# A nanobody against a bacterial DUF4258 domain-containing protein

The starting design is a nanobody that sits against a mostly looped surface of a bacterial DUF4258 domain-containing protein, using its framework as well as its CDR loops.

Target: MNYDTIRQCVQGCRFTDHARREMETEPLGRISVDEILGVLDSGGIIEEYPDDGPYPSCLIFGRTQEGRPLHVVCAPVVDEGRLIIITVYQPDPARWEADWRRRKVR

Starting design: QVQLQESGGGLVQPGGSLRLSCAASGFTSSKYSMYWVRQAPEKGLEWVSTISSDRNNTYYKDSVKGRFTVSRDNAKNTLYLQMNSLKPEDAAQYYCATLETKGESRYAYRGQGTQVTVSS

Predicted starting complex, target first:
């Protein structure tokens, strides 16, 4: 999966009920649709989940316009021109290296 | 019982400085990431800064980089936010926080906050 696939599907962006709840209840401040769209525009794929069903998914890292680090799990549905936003959160420095791209080794 | 108590807020002129403190009790704060968040009147909560458990990693929203410094004193179980070159947009109720994960949910523990007012 490359990033052009994500960009092709962004115009058909759709949020799951789970993603909507996480956006509203993020403990460090609500995550807005504009923040997510900015991350999708300027971010990069850091992990791929090809075995996810019904559609393969990926993890995207990016920073908002204000420098807030966000992780976005999404699944592009190329045949339908849709991008399903599955999960969104501000990453925990206990689990991620300072670049927010590499998981910390136990 | 986890408790957090913020102090050190007040009224300052633009360009002034304040040092906020966050006294933690009921847990060893050095083992957890600690956060500063703020809330201006009629606005949502806004992330400001993070300090990781190893205190060598600090993170800031872009508009406060170079002006704010987060730190901790593990012997006192206390978190600090040094705020320099304060601007009117920094006026808010400031909270320190830590997060706990239970299952698939994340919960914030925050104090009652301390008010920072910046007036010209």
């Amino acid at each position: 999966m490359n990033y052009d696939t994500i960009r092709q599907c962004v115009q058909g962006c759709r949020f799951t009920d789970h993603a909507r709840r996480e956006m509203e209840t993020e403990p460090l401040g609500r995550i807005s649709v504009d923040e997510i769209l900015g991350v999708l525009d300027s971010g990069g794929i850091i992990e791929e989940y090809p075995d996810d069903g019904p559609y393969p998914s990926c993890l995207i890292f990016g920073r908002t316009q204000e420098g807030r680090p966000l992780h976005v799990v999404c699944a592009p549905v190329v045949d339908e021109g849709r991008l399903i936003i599955i999960t969104v959160y501000q990453p925990d420095p206990a689990r991620w290296e300072a670049d927010w791209r590499r998981r910390k080794v136990r | 019982q986890v408790q957090l108590q913020e102090s050190g807020g007040g009224l300052v002129q633009p360009g002034g400085s304040l040092r906020l403190s966050c006294a933690a009790s009921g847990f060893t704060s050095s083992k957890y990431s600690m956060y500063w968040v703020r809330q201006a009147p009629e606005k949502g909560l806004e992330w400001v800064s993070t300090i990781s458990s190893d205190r060598n990693n600090t993170y800031y929203k872009d508009s406060v980089k170079g002006r704010f410094t987060v730190s901790r004193d593990n012997a006192k179980n206390t978190l600090y936010l040094q705020m320099n070159s304060l601007k009117p947009e920094d006026a808010a109720q400031y909270y320190c926080a830590t997060l706990e994960t239970k299952g698939e949910s994340r919960y914030a523990y925050r104090g009652q906050g301390t008010q920072v007012t910046v007036s010209s």

Numbering is sequential along each chain, with no antibody scheme. Binder Y35, V37, W47 and L99 surround target L28, while binder S33, T50 and S52 meet target P93. Salt bridges join binder R106 to target E26 and binder K61 to target E66. All structures and binding effects here are computed, and none has been tested experimentally.

## Step 1. S to H at position 33

Binder S33, in CDR1, rests against target P93. Judged against the starting design, histidine confers far weaker predicted binding. The complex has no reliable geometry, perhaps because the ring crowds the proline.

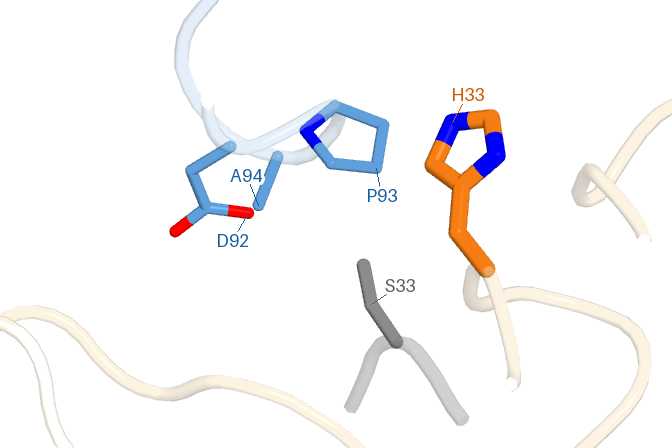
S to H at position 33, with the old side chain gray, the new one orange, and target D92, P93 and A94 blue. Throughout, dashed lines are the polar contacts of just the one model drawn; only those that persist from model to model count as bonds in the text.

## Step 2. S to Y at position 33

The same serine beside target P93 becomes tyrosine. The nanobody is now predicted to bind far less readily. Its placement is again uncertain, and two failed rings suggest that space here is tight.

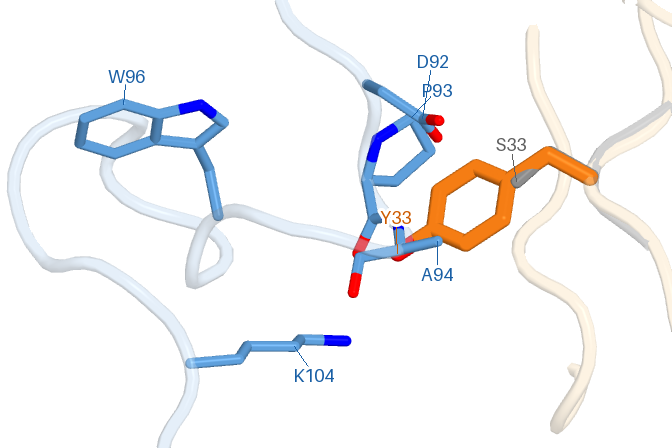
S to Y at position 33, overlaid on the earlier pose near target D92, P93 and W96.

## Step 3. Y to R at position 59

Binder Y59, in CDR2, lies against target A98 and W100. The expectation is that arginine weakens binding greatly. No dependable pose emerges; a flexible, charged chain probably cannot replace the ring's packing against tryptophan.

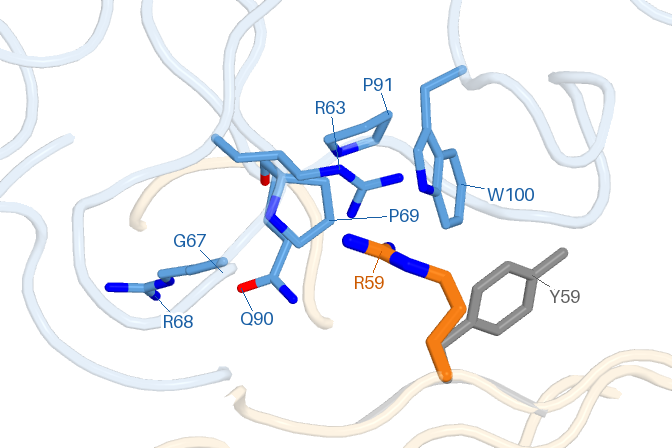
Y to R at position 59, overlaid on the earlier pose near target R68, P69 and W100.

## Step 4. S to V at position 105

Binder S105, in CDR3, makes no lasting contact with the target. Valine leaves predicted binding about the same. It finds no partner either, which presumably explains the indifference, and serine stays.

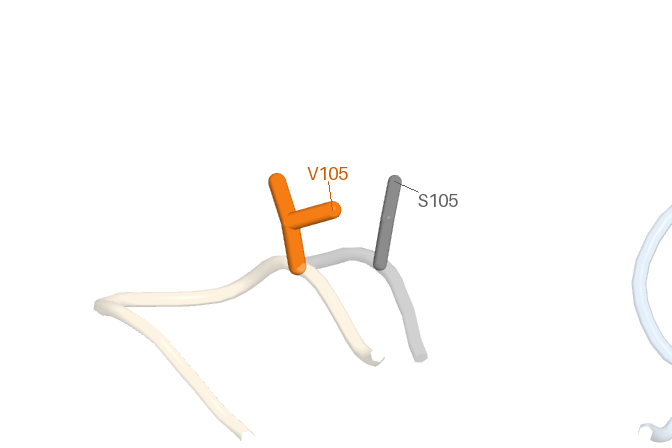
S to V at position 105, with no target residue close enough to draw.

## Step 5. S to T at position 52

Binder S52, in CDR2, touches target P93. With threonine, the nanobody is modelled as binding far less readily. It cannot be placed with confidence, and since the hydroxyl survives, I suspect the extra methyl does not fit.

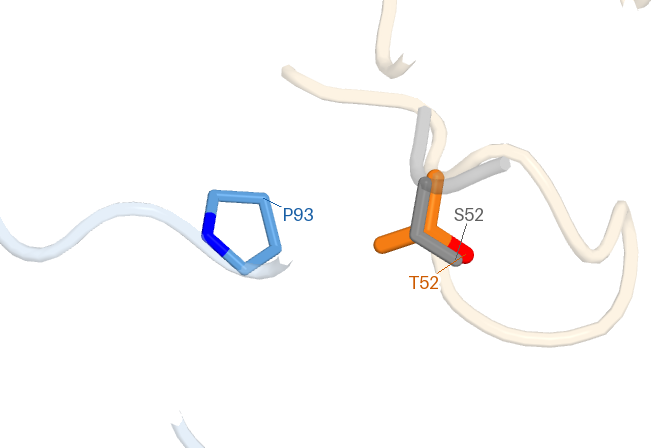
S to T at position 52, with target P93.

## Step 6. R to S at position 106

Binder R106, in CDR3, pairs with target E26 and leans on P27. The prediction is that serine weakens binding sharply. The salt bridge disappears and serine only grazes P27, so lost charge and reach are the likely causes.

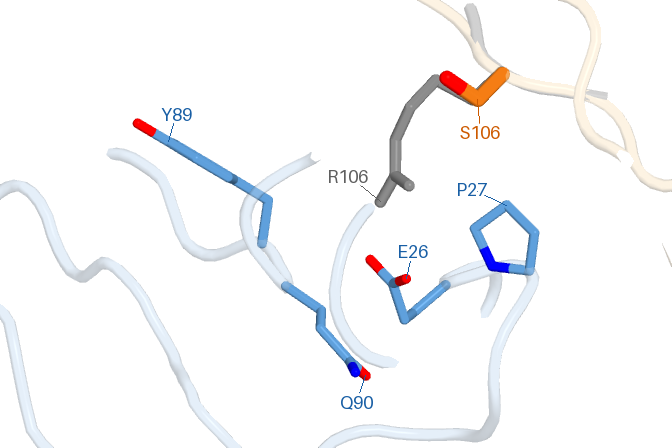
R to S at position 106, with target E26, P27, Y89 and Q90.

## Step 7. L to N at position 99

Binder L99, in CDR3, nestles against target P27 and L28. Compared with the running best, asparagine gives much poorer predicted binding. The pose is unresolved, plausibly because a polar amide suits these nonpolar neighbours badly.

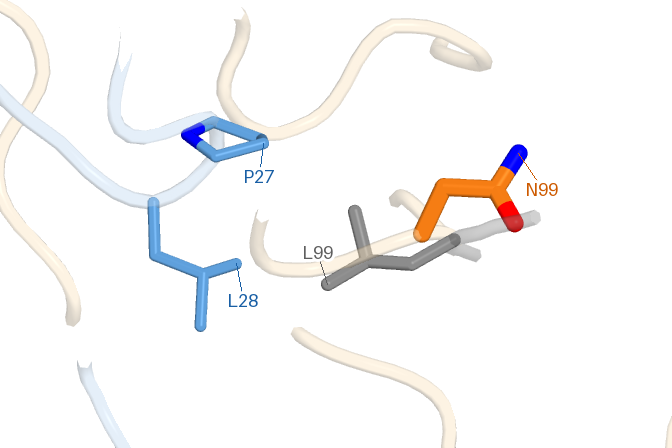
L to N at position 99, overlaid on the earlier pose near target P27 and L28.

## Step 8. N to T at position 57

Binder N57, in CDR2, just brushes target A98. With threonine, the nanobody is predicted to bind less readily. The new residue has no persistent target contact, but so small a difference hardly explains the loss.

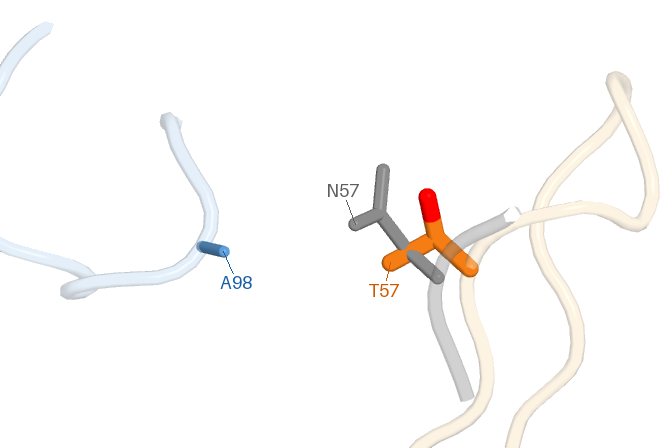
N to T at position 57, with target A98.

## Step 9. R to M at position 106

Methionine replaces the arginine that meets target E26 and P27. It is expected to weaken binding greatly, and no convincing pose remains. Taken with serine, this suggests that length alone is insufficient and the positive charge matters.

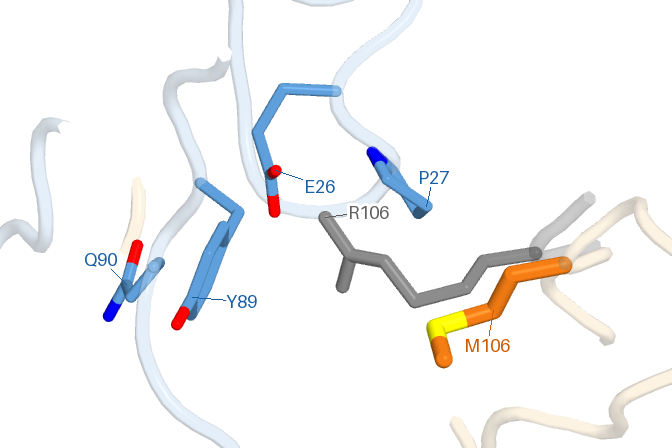
R to M at position 106, with target E26, P27, Y89 and Q90.

## Step 10. S to K at position 52

Binder S52, against target P93, becomes lysine. Relative to the running best, predicted binding is greatly diminished. The arrangement is uncertain, but a site that rejects threonine probably has no room for a long, charged chain.

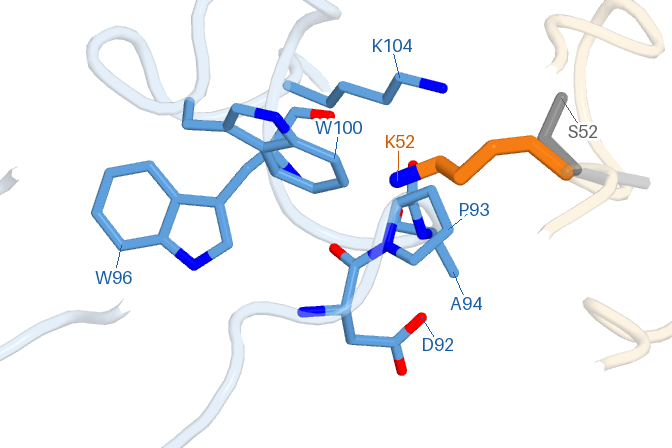
S to K at position 52, overlaid on the earlier pose near target P93, W96 and W100.

## Step 11. Y to I at position 35

Binder Y35, in CDR1, presses on target L28. With isoleucine, the nanobody is computed to bind far less readily, without a trustworthy pose. The shorter, branched chain may fail to fill the ring's space. The starting design remains the running best.

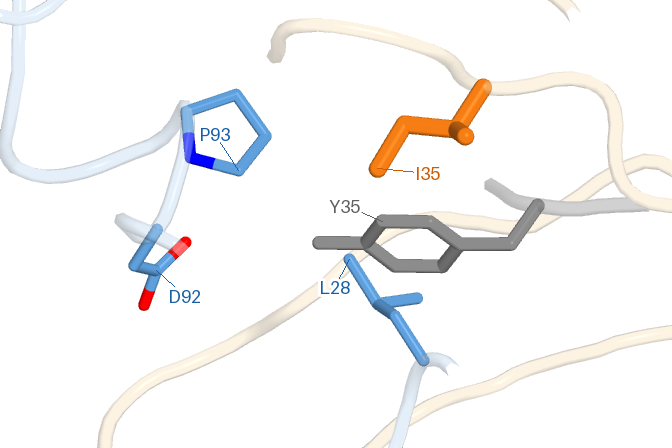
Y to I at position 35, with target L28, D92 and P93.

## Step 12. T to Y at position 101

Binder T101, in CDR3, has no regular partner on the target. The prediction is that tyrosine strengthens binding, and the mutation is carried forward. Y101 hydrogen-bonds to target D92 and lies against D92 and R95, so its longer reach probably extends the interface. Elsewhere, binder Y35 gains a hydrogen bond to target D92, binder L45 a backbone hydrogen bond with target R30, and binder D54 a salt bridge with target K104.

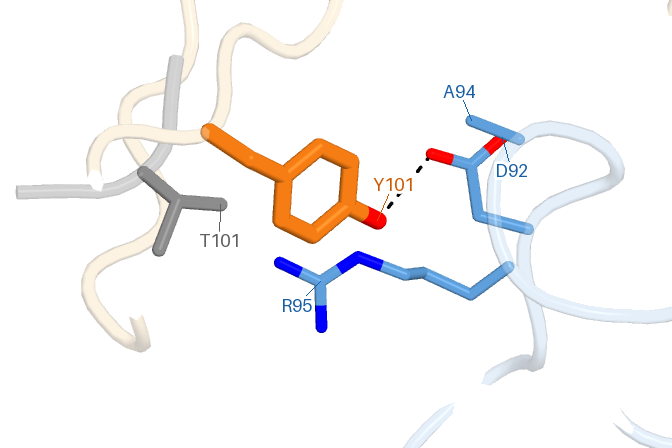
T to Y at position 101, with target D92, A94 and R95.

## Step 13. S to V at position 52

Binder S52 still touches target P93. Judged against the new running best, valine confers far weaker predicted binding and leaves the placement in doubt. Threonine, lysine and valine are all larger than serine, which points to a size limit.

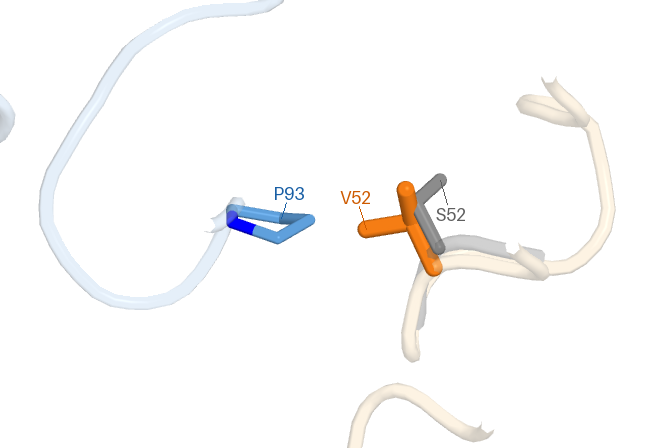
S to V at position 52, with target P93.

## Step 14. D to Q at position 54

Binder D54, in CDR2, forms the salt bridge with target K104. With glutamine, the nanobody is predicted to bind less readily. The neutral amide scarcely reaches K104, and binder Y35 loses its hydrogen bond to target D92. Binder R106 gains a salt bridge with target D92 and a hydrogen bond to the Q90 backbone, apparently without compensating.

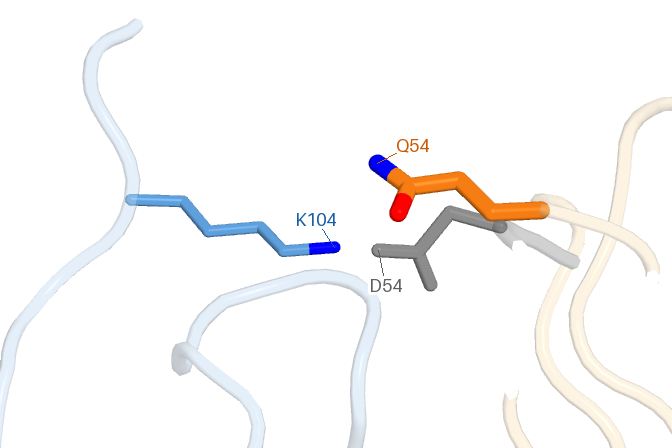
D to Q at position 54, with target K104.

## Step 15. Y to F at position 101

Binder Y101 contacts target D92 and R95, hydrogen-bonding to the former. Phenylalanine is expected to leave binding essentially unchanged, so tyrosine stays. The packing survives without the hydrogen bond, suggesting that the ring does most of the work. Binder S33 picks up a hydrogen bond to target D92, while binder L45 and S63 lose theirs to target R30 and E66, respectively.

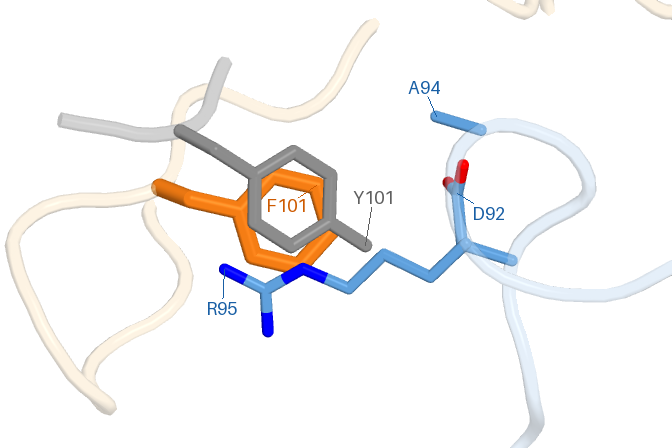
Y to F at position 101, with target D92, A94 and R95.

## Step 16. S to L at position 29

Binder S29, in CDR1, makes no sustained target contact. Against the running best, leucine improves predicted binding and is kept, although it has no steady partner either. Binder R106 gains a hydrogen bond to the backbone of target Q90. Meanwhile, binder Y101 stops packing against target D92, and binder L45 and G103 lose backbone hydrogen bonds to target R30 and R95, respectively. These contacts do not explain the gain.

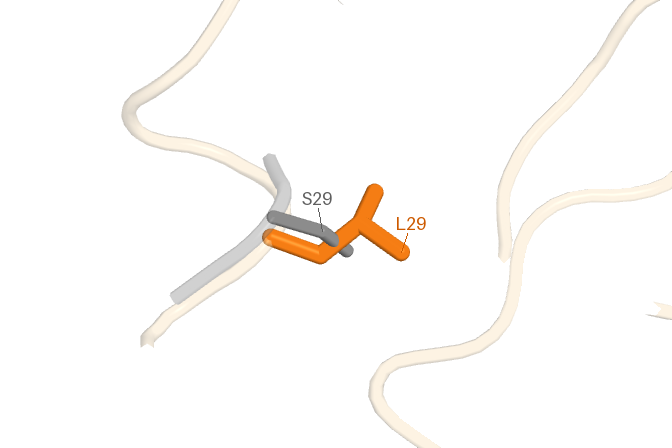
S to L at position 29, with no target residue close enough to draw.

## Step 17. Y to I at position 101

Binder Y101 now hydrogen-bonds to target D92 and rests on R95. With isoleucine, the nanobody is modelled as binding less readily. I101 keeps only the R95 contact, and packing is also lost between binder L99 and target D92, and between binder A108 and target P27. Since phenylalanine is tolerated, a flat ring seems to serve better than branched isoleucine or threonine.

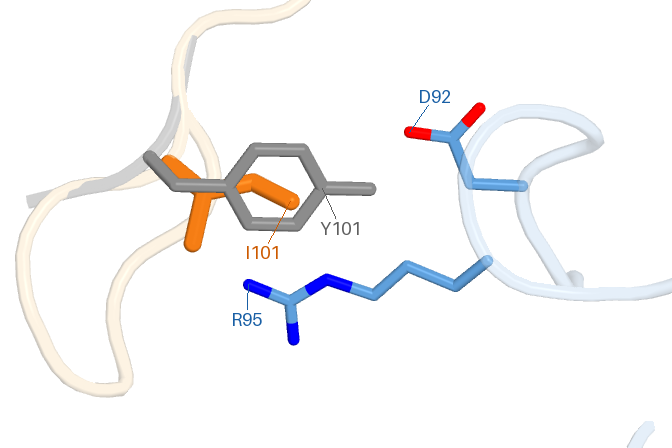
Y to I at position 101, with target D92 and R95.

## Step 18. L to E at position 99

Binder L99 here sits against target P27 and D92. The expectation is that glutamate weakens binding severely, and no credible pose results. Like asparagine, it is probably too polar for the site, and its charge may also repel D92.

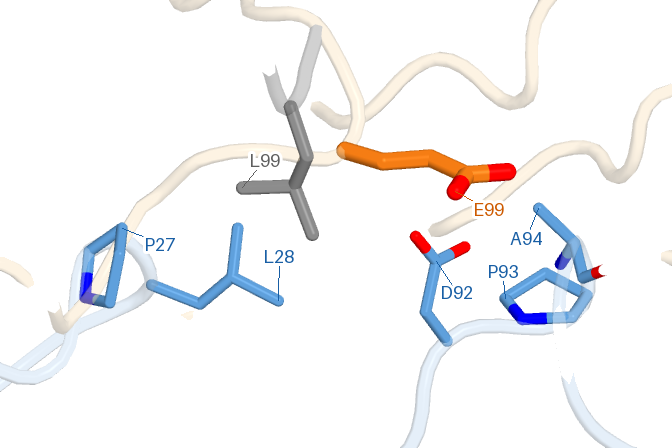
L to E at position 99, overlaid on the earlier pose near target P27, L28 and D92.

## Step 19. Y to F at position 35

Binder Y35 touches target L28 and hydrogen-bonds to D92. Judged against the running best, phenylalanine confers improved predicted binding and is retained. It gives up the hydrogen bond but packs against both target L28 and P93. Binder L45 regains its backbone hydrogen bond with target R30, and binder R110 adds one to the backbone of target P27. Given the isoleucine result, I infer that this site prefers a nonpolar ring.

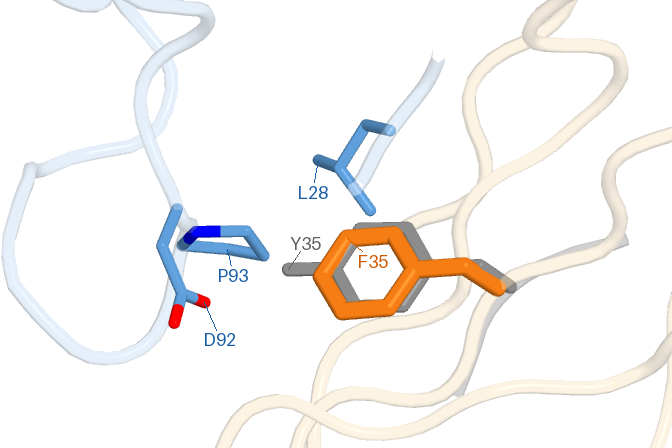
Y to F at position 35, with target L28, D92 and P93.

## The overall best design

Final sequence: QVQLQESGGGLVQPGGSLRLSCAASGFTLSKYSMFWVRQAPEKGLEWVSTISSDRNNTYYKDSVKGRFTVSRDNAKNTLYLQMNSLKPEDAAQYYCATLEYKGESRYAYRGQGTQVTVSS

This design combines S to L at position 29, Y to F at position 35 and T to Y at position 101. It is predicted to bind far better than the start, with a confidently modelled interface.

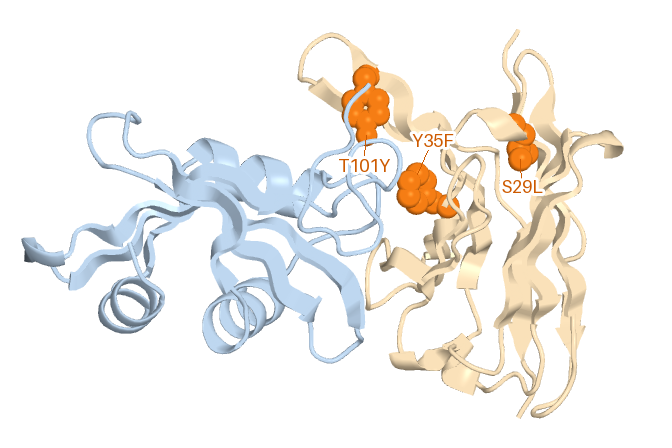
The final complex, with the target pale blue, the binder pale orange and side chains that differ from the start as orange spheres.

## What this target wants

The predictions favor close packing around target P27, L28 and P93. On the binder, that means phenylalanine at 35, nonpolar leucine at 99 and small serines at 33 and 52. They also favor aromatic rings at 59, against target W100, and at 101, against target D92 and R95, where the hydroxyl seems optional. Charge pairing appears useful, with binder R106 facing target E26 and, less certainly, binder D54 near target K104, a bridge not evident in the final interface.

Binder L29 and N57 are preferred for unclear reasons. Framework residues V37, L45, W47 and K61 to S63 also carry the interface, though no step varies them. The predictions argue against added bulk at 33 or 52, polar side chains at 99, removing the charge at 54 or 106, and giving up the rings at 35, 59 or 101.